Q: How can a binder grip a helix where charged side chains surround a few greasy ones, when burying a charge means stripping away its water? That is the problem posed by this site on a winged helix-turn-helix transcriptional regulator from Bacillota.

The target sequence is: MKNERKDLIVKYIEVNDCITNKEARKLLGLADSTTKRMLNEMVKEDILKIEGERKARKYLLSKR

The starting binder, a nanobody, is: QVQLVESGGGLVQAGGSLRLSCAASRSISSIYSMGWYRQAPGKQRELVADIYRFGYTYYADSVKGRFTIARDNAKNTAYLQMNSLKPEDTAVYYCNARLYGRKGKELWGQGTQVTVSS

In silico complex, binder last:
């Protein structure tokens, strides 16, 4: 179940092009800090990349 | 270049089983899903099953309970176990891999014929 959370984020972005922290919290039903940690982990794993700053921050799929 | 190499198709009696394999020609970390589509003569290509990097799976309703998809990330290989085969499963099966990066980046295999006789 927890392992599939990253897959669900990827699936969301396939349809919606990007995801915000708020959208990820809603999608997964997680607390803000847990969601931020997971998204940052996915950035470190080069699954996601960040675009924008602060309130405009969003996550896209990394690598061509 | 990375290519998908498919194997495992053929002719089988109804009720029988086949196992399809699909391997990337090189190890690449950018594949986030692997799966199969199929296309019968005169019909549109349909998604049969796919599996994501961390284990999320999807199955078409017509194959649920009969087909099982699995993935060996270390080998960049996916497997489709097809049990209880029916004549309506007859089609060309195409392996597909989707890659990180911009939307719609994907690789396709050459296709393998599966024929289920009654």

A: All the structures and binding outcomes discussed here are computed rather than measured. Numbering runs sequentially along each chain and follows no antibody scheme.

In the starting model, the binder's CDR2 loop lies against a target helix, with the backbone of residues 53 to 56 hydrogen-bonded to target Asp7. The binder's Tyr32, Tyr52 and Arg98 converge on target Glu14, and its Tyr100 rests on target Ile47. This design begins as the current lead.

Q: Is the variant with Tyr56 to Asn and Gly101 to Ser predicted to improve on the current lead?

A: No, it is a large step backward, with no reliable bound model. Tyr56 covers target Glu4, Asp7, Leu8 and Lys11, while Gly101, in CDR3, pairs its backbone with that of target Ser62 and Lys63. Small, polar Asn may cover the helix poorly, though Ser could also disturb CDR3.

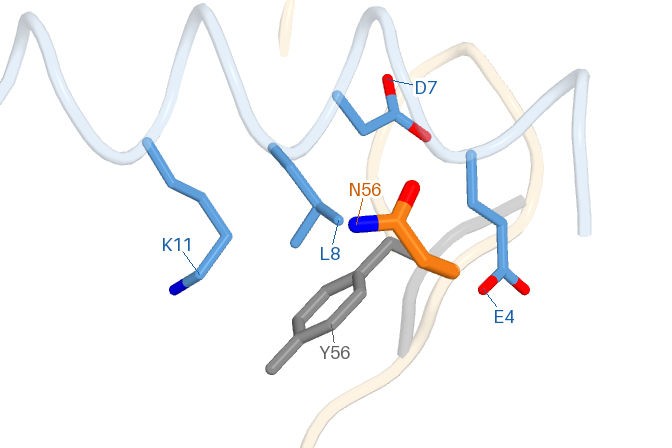
Tyr56 to Asn is overlaid on the earlier pose, with the old side chain gray, the new one orange, and target Glu4, Asp7, Leu8 and Lys11 blue. Dashes in these pictures mark polar contacts in a single prediction; the text counts only contacts that most of the models share.

Q: Does Phe54 to Asp with Tyr56 to Phe represent an improvement in predicted binding?

A: No, a severe regression, and the binder's placement becomes uncertain. Phe54 nestles among target Asn3, Lys6, Asp7 and Ile47. Trading its ring for a negative charge beside Asp7 seems costlier than removing the hydroxyl at 56.

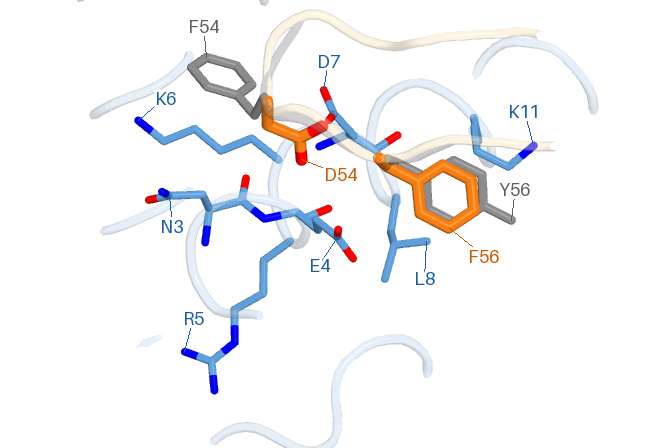
Phe54 to Asp and Tyr56 to Phe are overlaid on the earlier pose near target Lys6, Asp7 and Leu8.

Q: Tell me plainly whether Ser29 to Asn with Tyr56 to Gln helps or harms modelled binding.

A: It harms, and no convincing complex emerges. Ser29, in CDR1, has no stable contact to lose, so suspicion falls on putting a polar amide where the ring covers target Leu8.

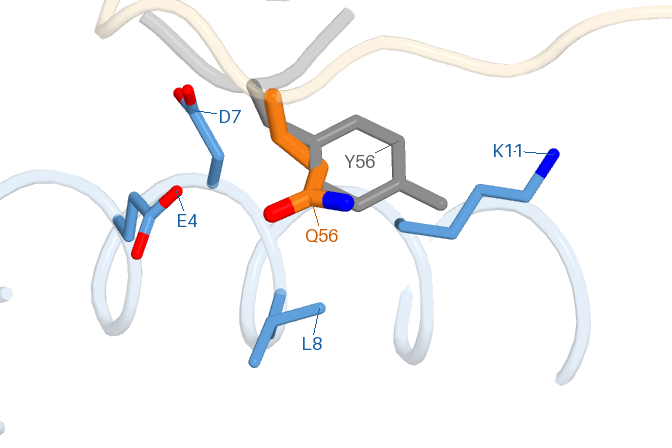
Tyr56 to Gln is shown with target Glu4, Asp7, Leu8 and Lys11.

Q: How do Arg98 to Gly and Lys103 to Ser affect the computed favourability of binding?

A: It goes down sharply, leaving no dependable pose. Of these CDR3 residues, Arg98 forms a salt bridge with target Glu14, whereas Lys103 only grazes target Asp17. Losing the bridge is the likelier cause, and glycine may also loosen the loop.

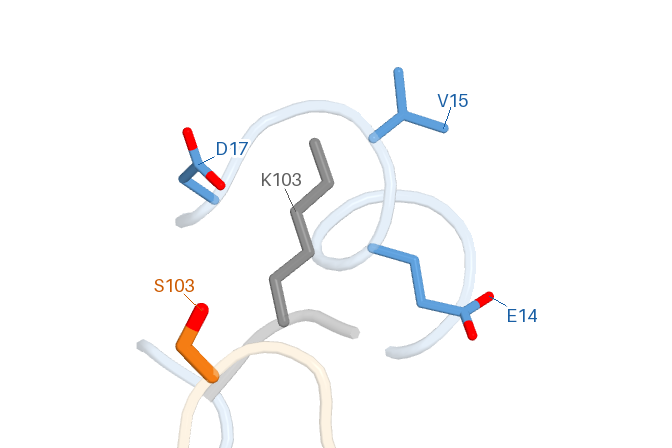
Lys103 to Ser is overlaid on the earlier pose near target Glu14, Val15 and Asp17.

Q: Is Ser29 to Phe with Tyr56 to Ser expected to beat the current lead?

A: No, it is a step backward, without a trustworthy pose. Ser29 makes no lasting contact, and serine at 56 is probably too small and polar to replace the ring over target Leu8.

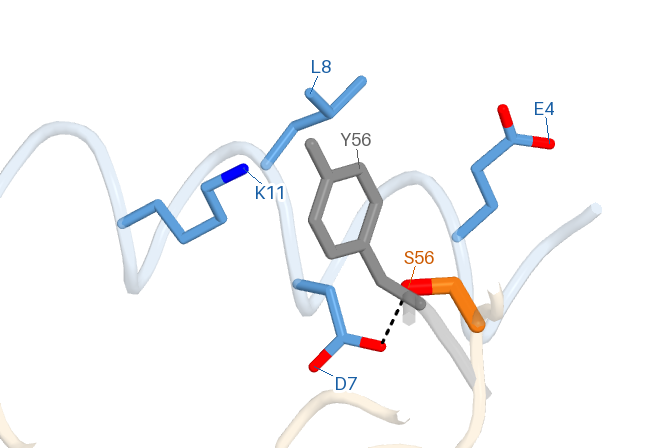
Tyr56 to Ser is shown with target Glu4, Asp7, Leu8 and Lys11.

Q: Does the variant with Tyr56 to Leu and Tyr100 to Leu improve predicted binding?

A: Yes, and it becomes the current lead. Leu56 keeps the backbone bond to target Asp7 and lies against Asp7 and Leu8, while Leu100 reaches target Leu61 as well as Ile47. Binder Tyr32 shifts its hydrogen bond from target Glu14 to Asp7, and binder Gly101 loses its bond to target Ser62. Leucine plausibly fits both greasy patches, but neither replacement can be credited alone.

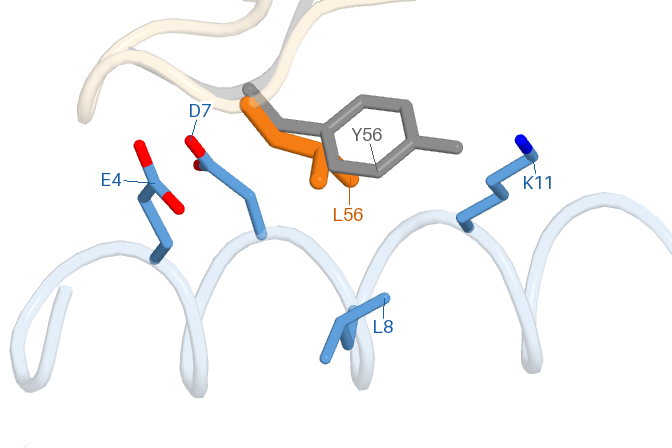
Tyr56 to Leu is shown with target Glu4, Asp7, Leu8 and Lys11.

Q: Do Tyr52 to Leu and Leu100 to Val help or harm expected binding?

A: They harm it greatly, and the model settles on no clear arrangement. Tyr52 lies along target Asp7, Lys11 and Glu14, giving Glu14 a hydrogen bond that leucine cannot supply. Valine may also be too short to span target Ile47 and Leu61.

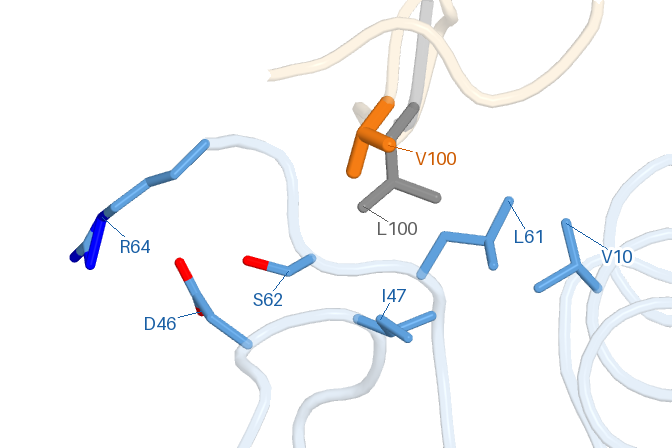
Leu100 to Val is overlaid on the earlier pose near target Val10, Ile47 and Leu61.

Q: What happens to the predicted favourability of binding with Phe54 to Ile and Gly55 to Pro?

A: It falls steeply, with no credible pose. Both original residues bond to target Asp7 through their backbone. Proline has no amide hydrogen to donate and may distort the turn, while isoleucine lacks the flat face of Phe54.

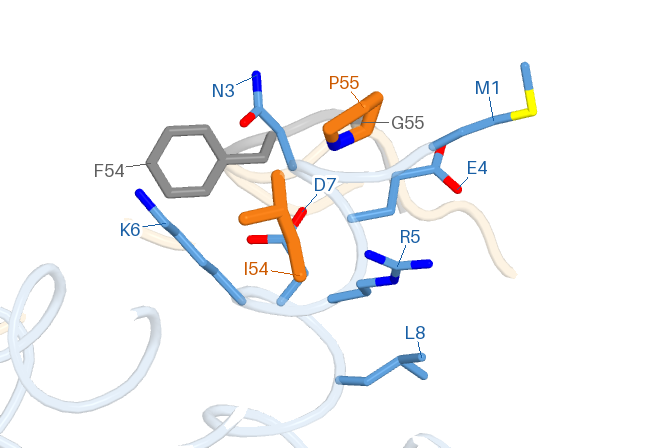
Phe54 to Ile and Gly55 to Pro are overlaid on the earlier pose near target Asn3, Lys6 and Asp7.

Q: Is Tyr52 to Ile with Phe54 to Trp predicted to be an improvement?

A: No, a large step backward, and the new contacts cannot be assigned. Both original rings press against target Asp7 and its neighbours. Tryptophan may be too bulky there, or branched isoleucine may fit badly along the helix.

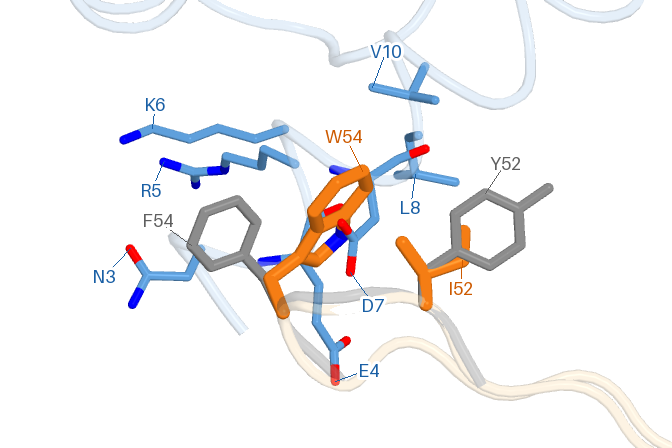
Phe54 to Trp and Tyr52 to Ile are overlaid on the earlier pose near target Lys6, Asp7 and Val10.

Q: Does Tyr52 to Met with Lys103 to Asp improve modelled binding?

A: Yes, and both replacements join the current lead. Met52 gives up target Glu14, keeps Asp7 and Lys11, and gains Val10, suggesting that a flexible, nonpolar chain suits this spot. Asp103 brushes target Arg64, where Lys103 has no steady partner, so charge attraction may contribute too.

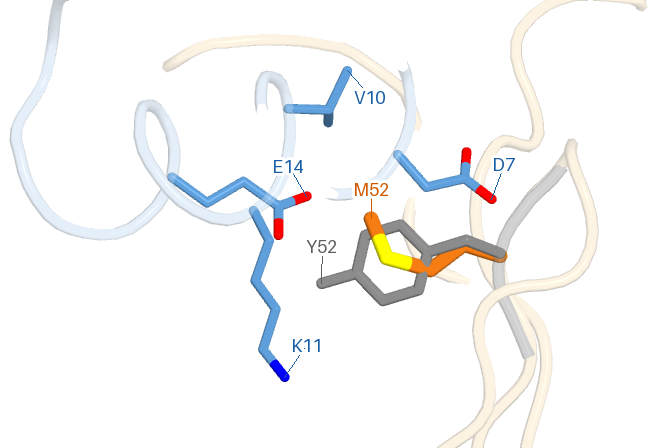
Tyr52 to Met is shown with target Asp7, Val10, Lys11 and Glu14.

Q: Plainly, are Tyr32 to Asn and Asp103 to Glu predicted to help or harm?

A: They harm. Tyr32, in CDR1, bonds to target Asp7 and covers Val10. Asn32 instead bonds to target Glu14, which loses its salt bridge with binder Arg98. Glu103 skims target Arg64 just as Asp does, so position 32 looks responsible.

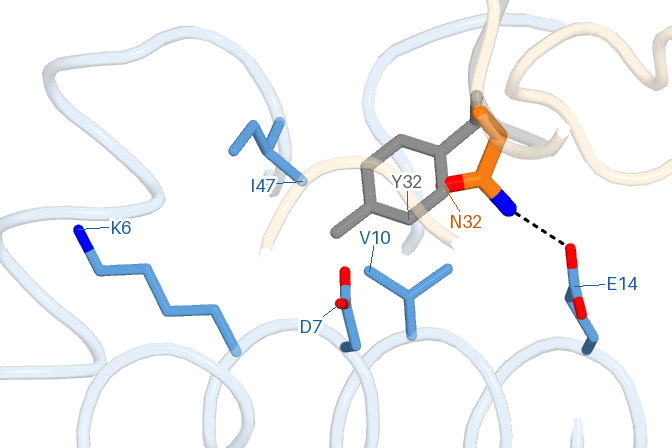
Tyr32 to Asn is shown with target Asp7, Val10 and Glu14.

Q: How does the computed favourability of binding respond to Phe54 to Asn and Gly55 to Arg?

A: It drops a long way, and the pose is unresolved. Asparagine probably cannot fill the ring's place between target Lys6 and Ile47, and arginine may strain the glycine turn that holds target Asp7.

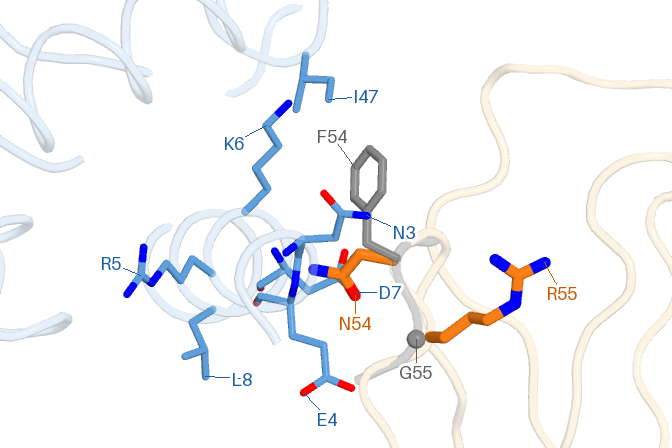
Phe54 to Asn and Gly55 to Arg are overlaid on the earlier pose near target Lys6, Asp7 and Ile47.

Q: Is the variant with Leu100 to Asp and Gly101 to Trp expected to surpass the current lead?

A: No, it is far worse. Asp100 abandons target Ile47 and Leu61 for a glancing contact with Arg64, and binder Tyr32 loses target Asp7. Trp101 leans on target Leu61, which glycine hardly reaches, but that apparently cannot offset a charge at the greasy patch.

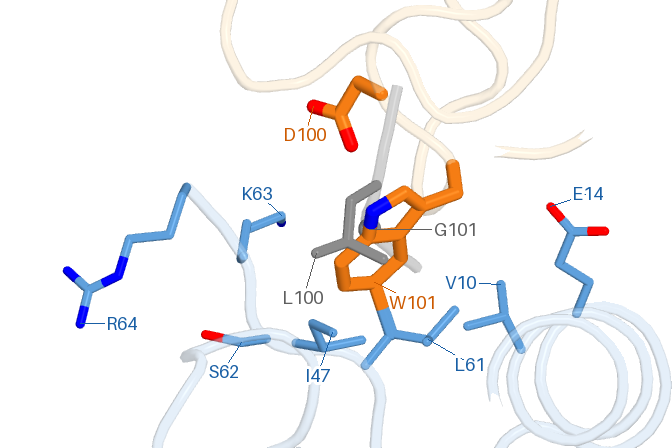
Leu100 to Asp and Gly101 to Trp are shown with target Ile47, Leu61 and Arg64.

Q: Does Arg53 to Tyr with Phe54 to Tyr represent an improvement?

A: No, predicted binding is about the same, so the current lead stays. Tyr53 settles on target Ile47, which Arg53 only grazes. Tyr54 keeps the old ring's contacts and adds target Met42 and Glu45, hydrogen-bonding to the latter. However, binder Met52 loses target Val10 and binder Leu56 loses target Leu8, which may cancel the gains.

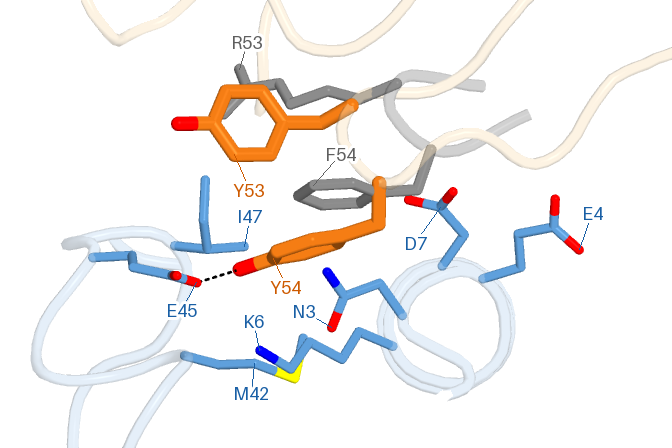
Phe54 to Tyr and Arg53 to Tyr are shown with target Asp7, Met42, Glu45 and Ile47.

Q: Do Gly101 to Leu and Arg102 to Asn help or harm computed binding?

A: They harm it. Arg102 rests on target Leu60 and makes a backbone bond with target Arg64, whereas Asn102 holds nothing consistently. Leu101 firms up glycine's faint contact with target Lys63, seemingly too little to compensate.

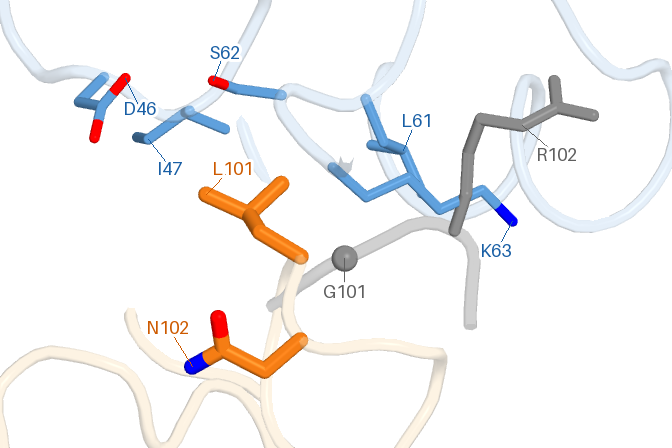
Arg102 to Asn and Gly101 to Leu are shown near target Leu61, Ser62 and Lys63, with the old binder overlaid on the new pose.

Q: How is the predicted favourability of binding affected by Tyr58 to Asp and Glu106 to Gln?

A: It goes up, and the current lead takes both. Tyr58, in CDR2, has no regular partner, but Asp58 forms a salt bridge with target Lys11. Position 106 has no steady contact either way, so the bridge is the likelier explanation, although Gln106 could act indirectly.

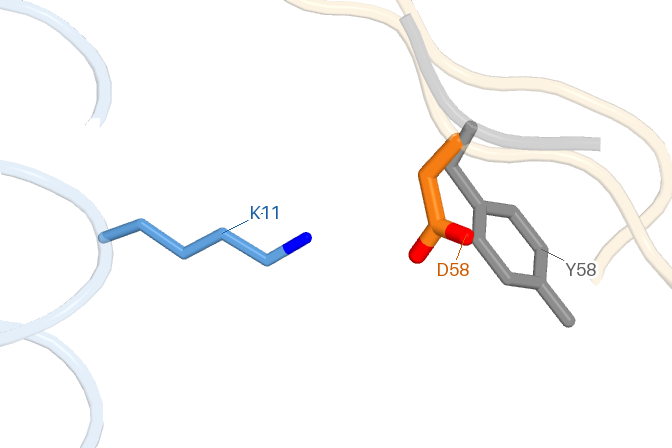
Tyr58 to Asp is shown with target Lys11.

Q: Is Tyr32 to Met with Arg53 to His predicted to improve on the current lead?

A: No, it is a large step backward, and the binder sits differently. Position 32 leaves target Asp7 and Val10 for Leu27. His53 bonds to target Asp7 and touches Leu8, where Arg53 makes only marginal contacts. With the whole pose changed, these contacts do not pinpoint the cause.

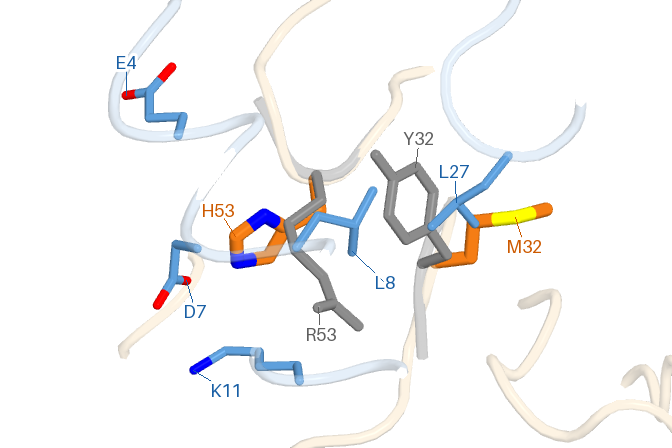
Arg53 to His and Tyr32 to Met are shown near target Asp7, Leu8 and Leu27, with the old binder overlaid on the new pose.

Q: Does Arg53 to Gly with Leu56 to Gly improve expected binding?

A: No, it is a major regression, with no well-defined complex. Glycine removes the side chain that Leu56 lays over target Glu4, Asp7 and Leu8, and the added flexibility may leave CDR2 too loose to hold Asp7.

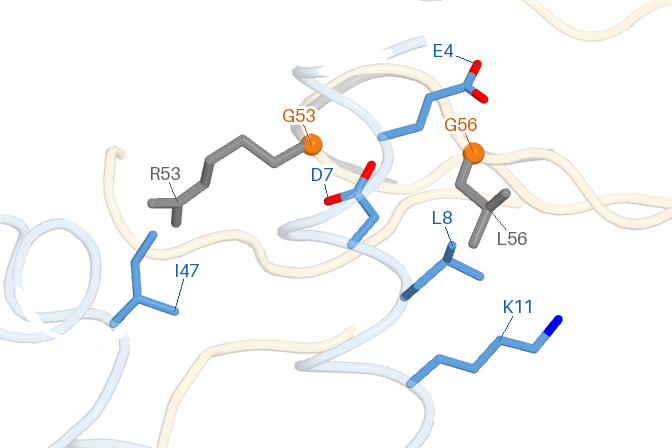
Leu56 to Gly and Arg53 to Gly are overlaid on the earlier pose near target Glu4, Asp7, Leu8 and Ile47.

Q: Which design comes out best overall?

A: The one carrying Tyr52 to Met, Tyr56 to Leu, Tyr58 to Asp, Tyr100 to Leu, Lys103 to Asp and Glu106 to Gln. It is predicted to bind far better than the start, with moderate confidence in the modelled interface.

Its sequence is: QVQLVESGGGLVQAGGSLRLSCAASRSISSIYSMGWYRQAPGKQRELVADIMRFGLTDYADSVKGRFTIARDNAKNTAYLQMNSLKPEDTAVYYCNARLLGRDGKQLWGQGTQVTVSS

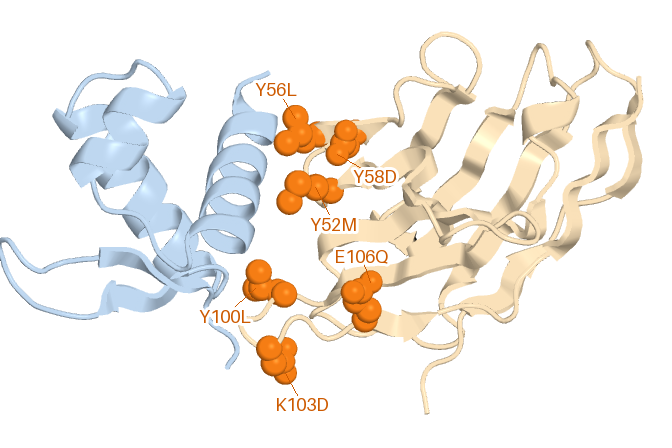
The whole final complex shows the target in pale blue and the binder in pale orange, with side chains that differ from the start as orange spheres.

Q: What does this target want from a binder?

A: Because the replacements come in pairs, preferences at single positions are inferences. The predictions favour surrounding target Asp7 with hydrogen bonds from binder Tyr32 and the backbone of residues 54 to 56, with Phe or perhaps Tyr at 54 and Gly at 55.

They favour nonpolar binder side chains on the greasy spots: Met52 on target Val10, Leu56 on target Leu8, and Leu100 on target Ile47 and Leu61. Around these, binder Arg98 pairs with target Glu14 and binder Asp58 with target Lys11. Binder Arg102 seems worth keeping for its contact with target Leu60 and its bond to the Leu61 backbone, despite the like charge of target Lys49 nearby.

The predictions argue against small or polar replacements for the binder's Phe54 and Leu56, proline or bulk at 55, a shortened or charged side chain at 100, and giving up Tyr32 or Arg98. Extra contacts appear to bring little when they displace those already covering the helix.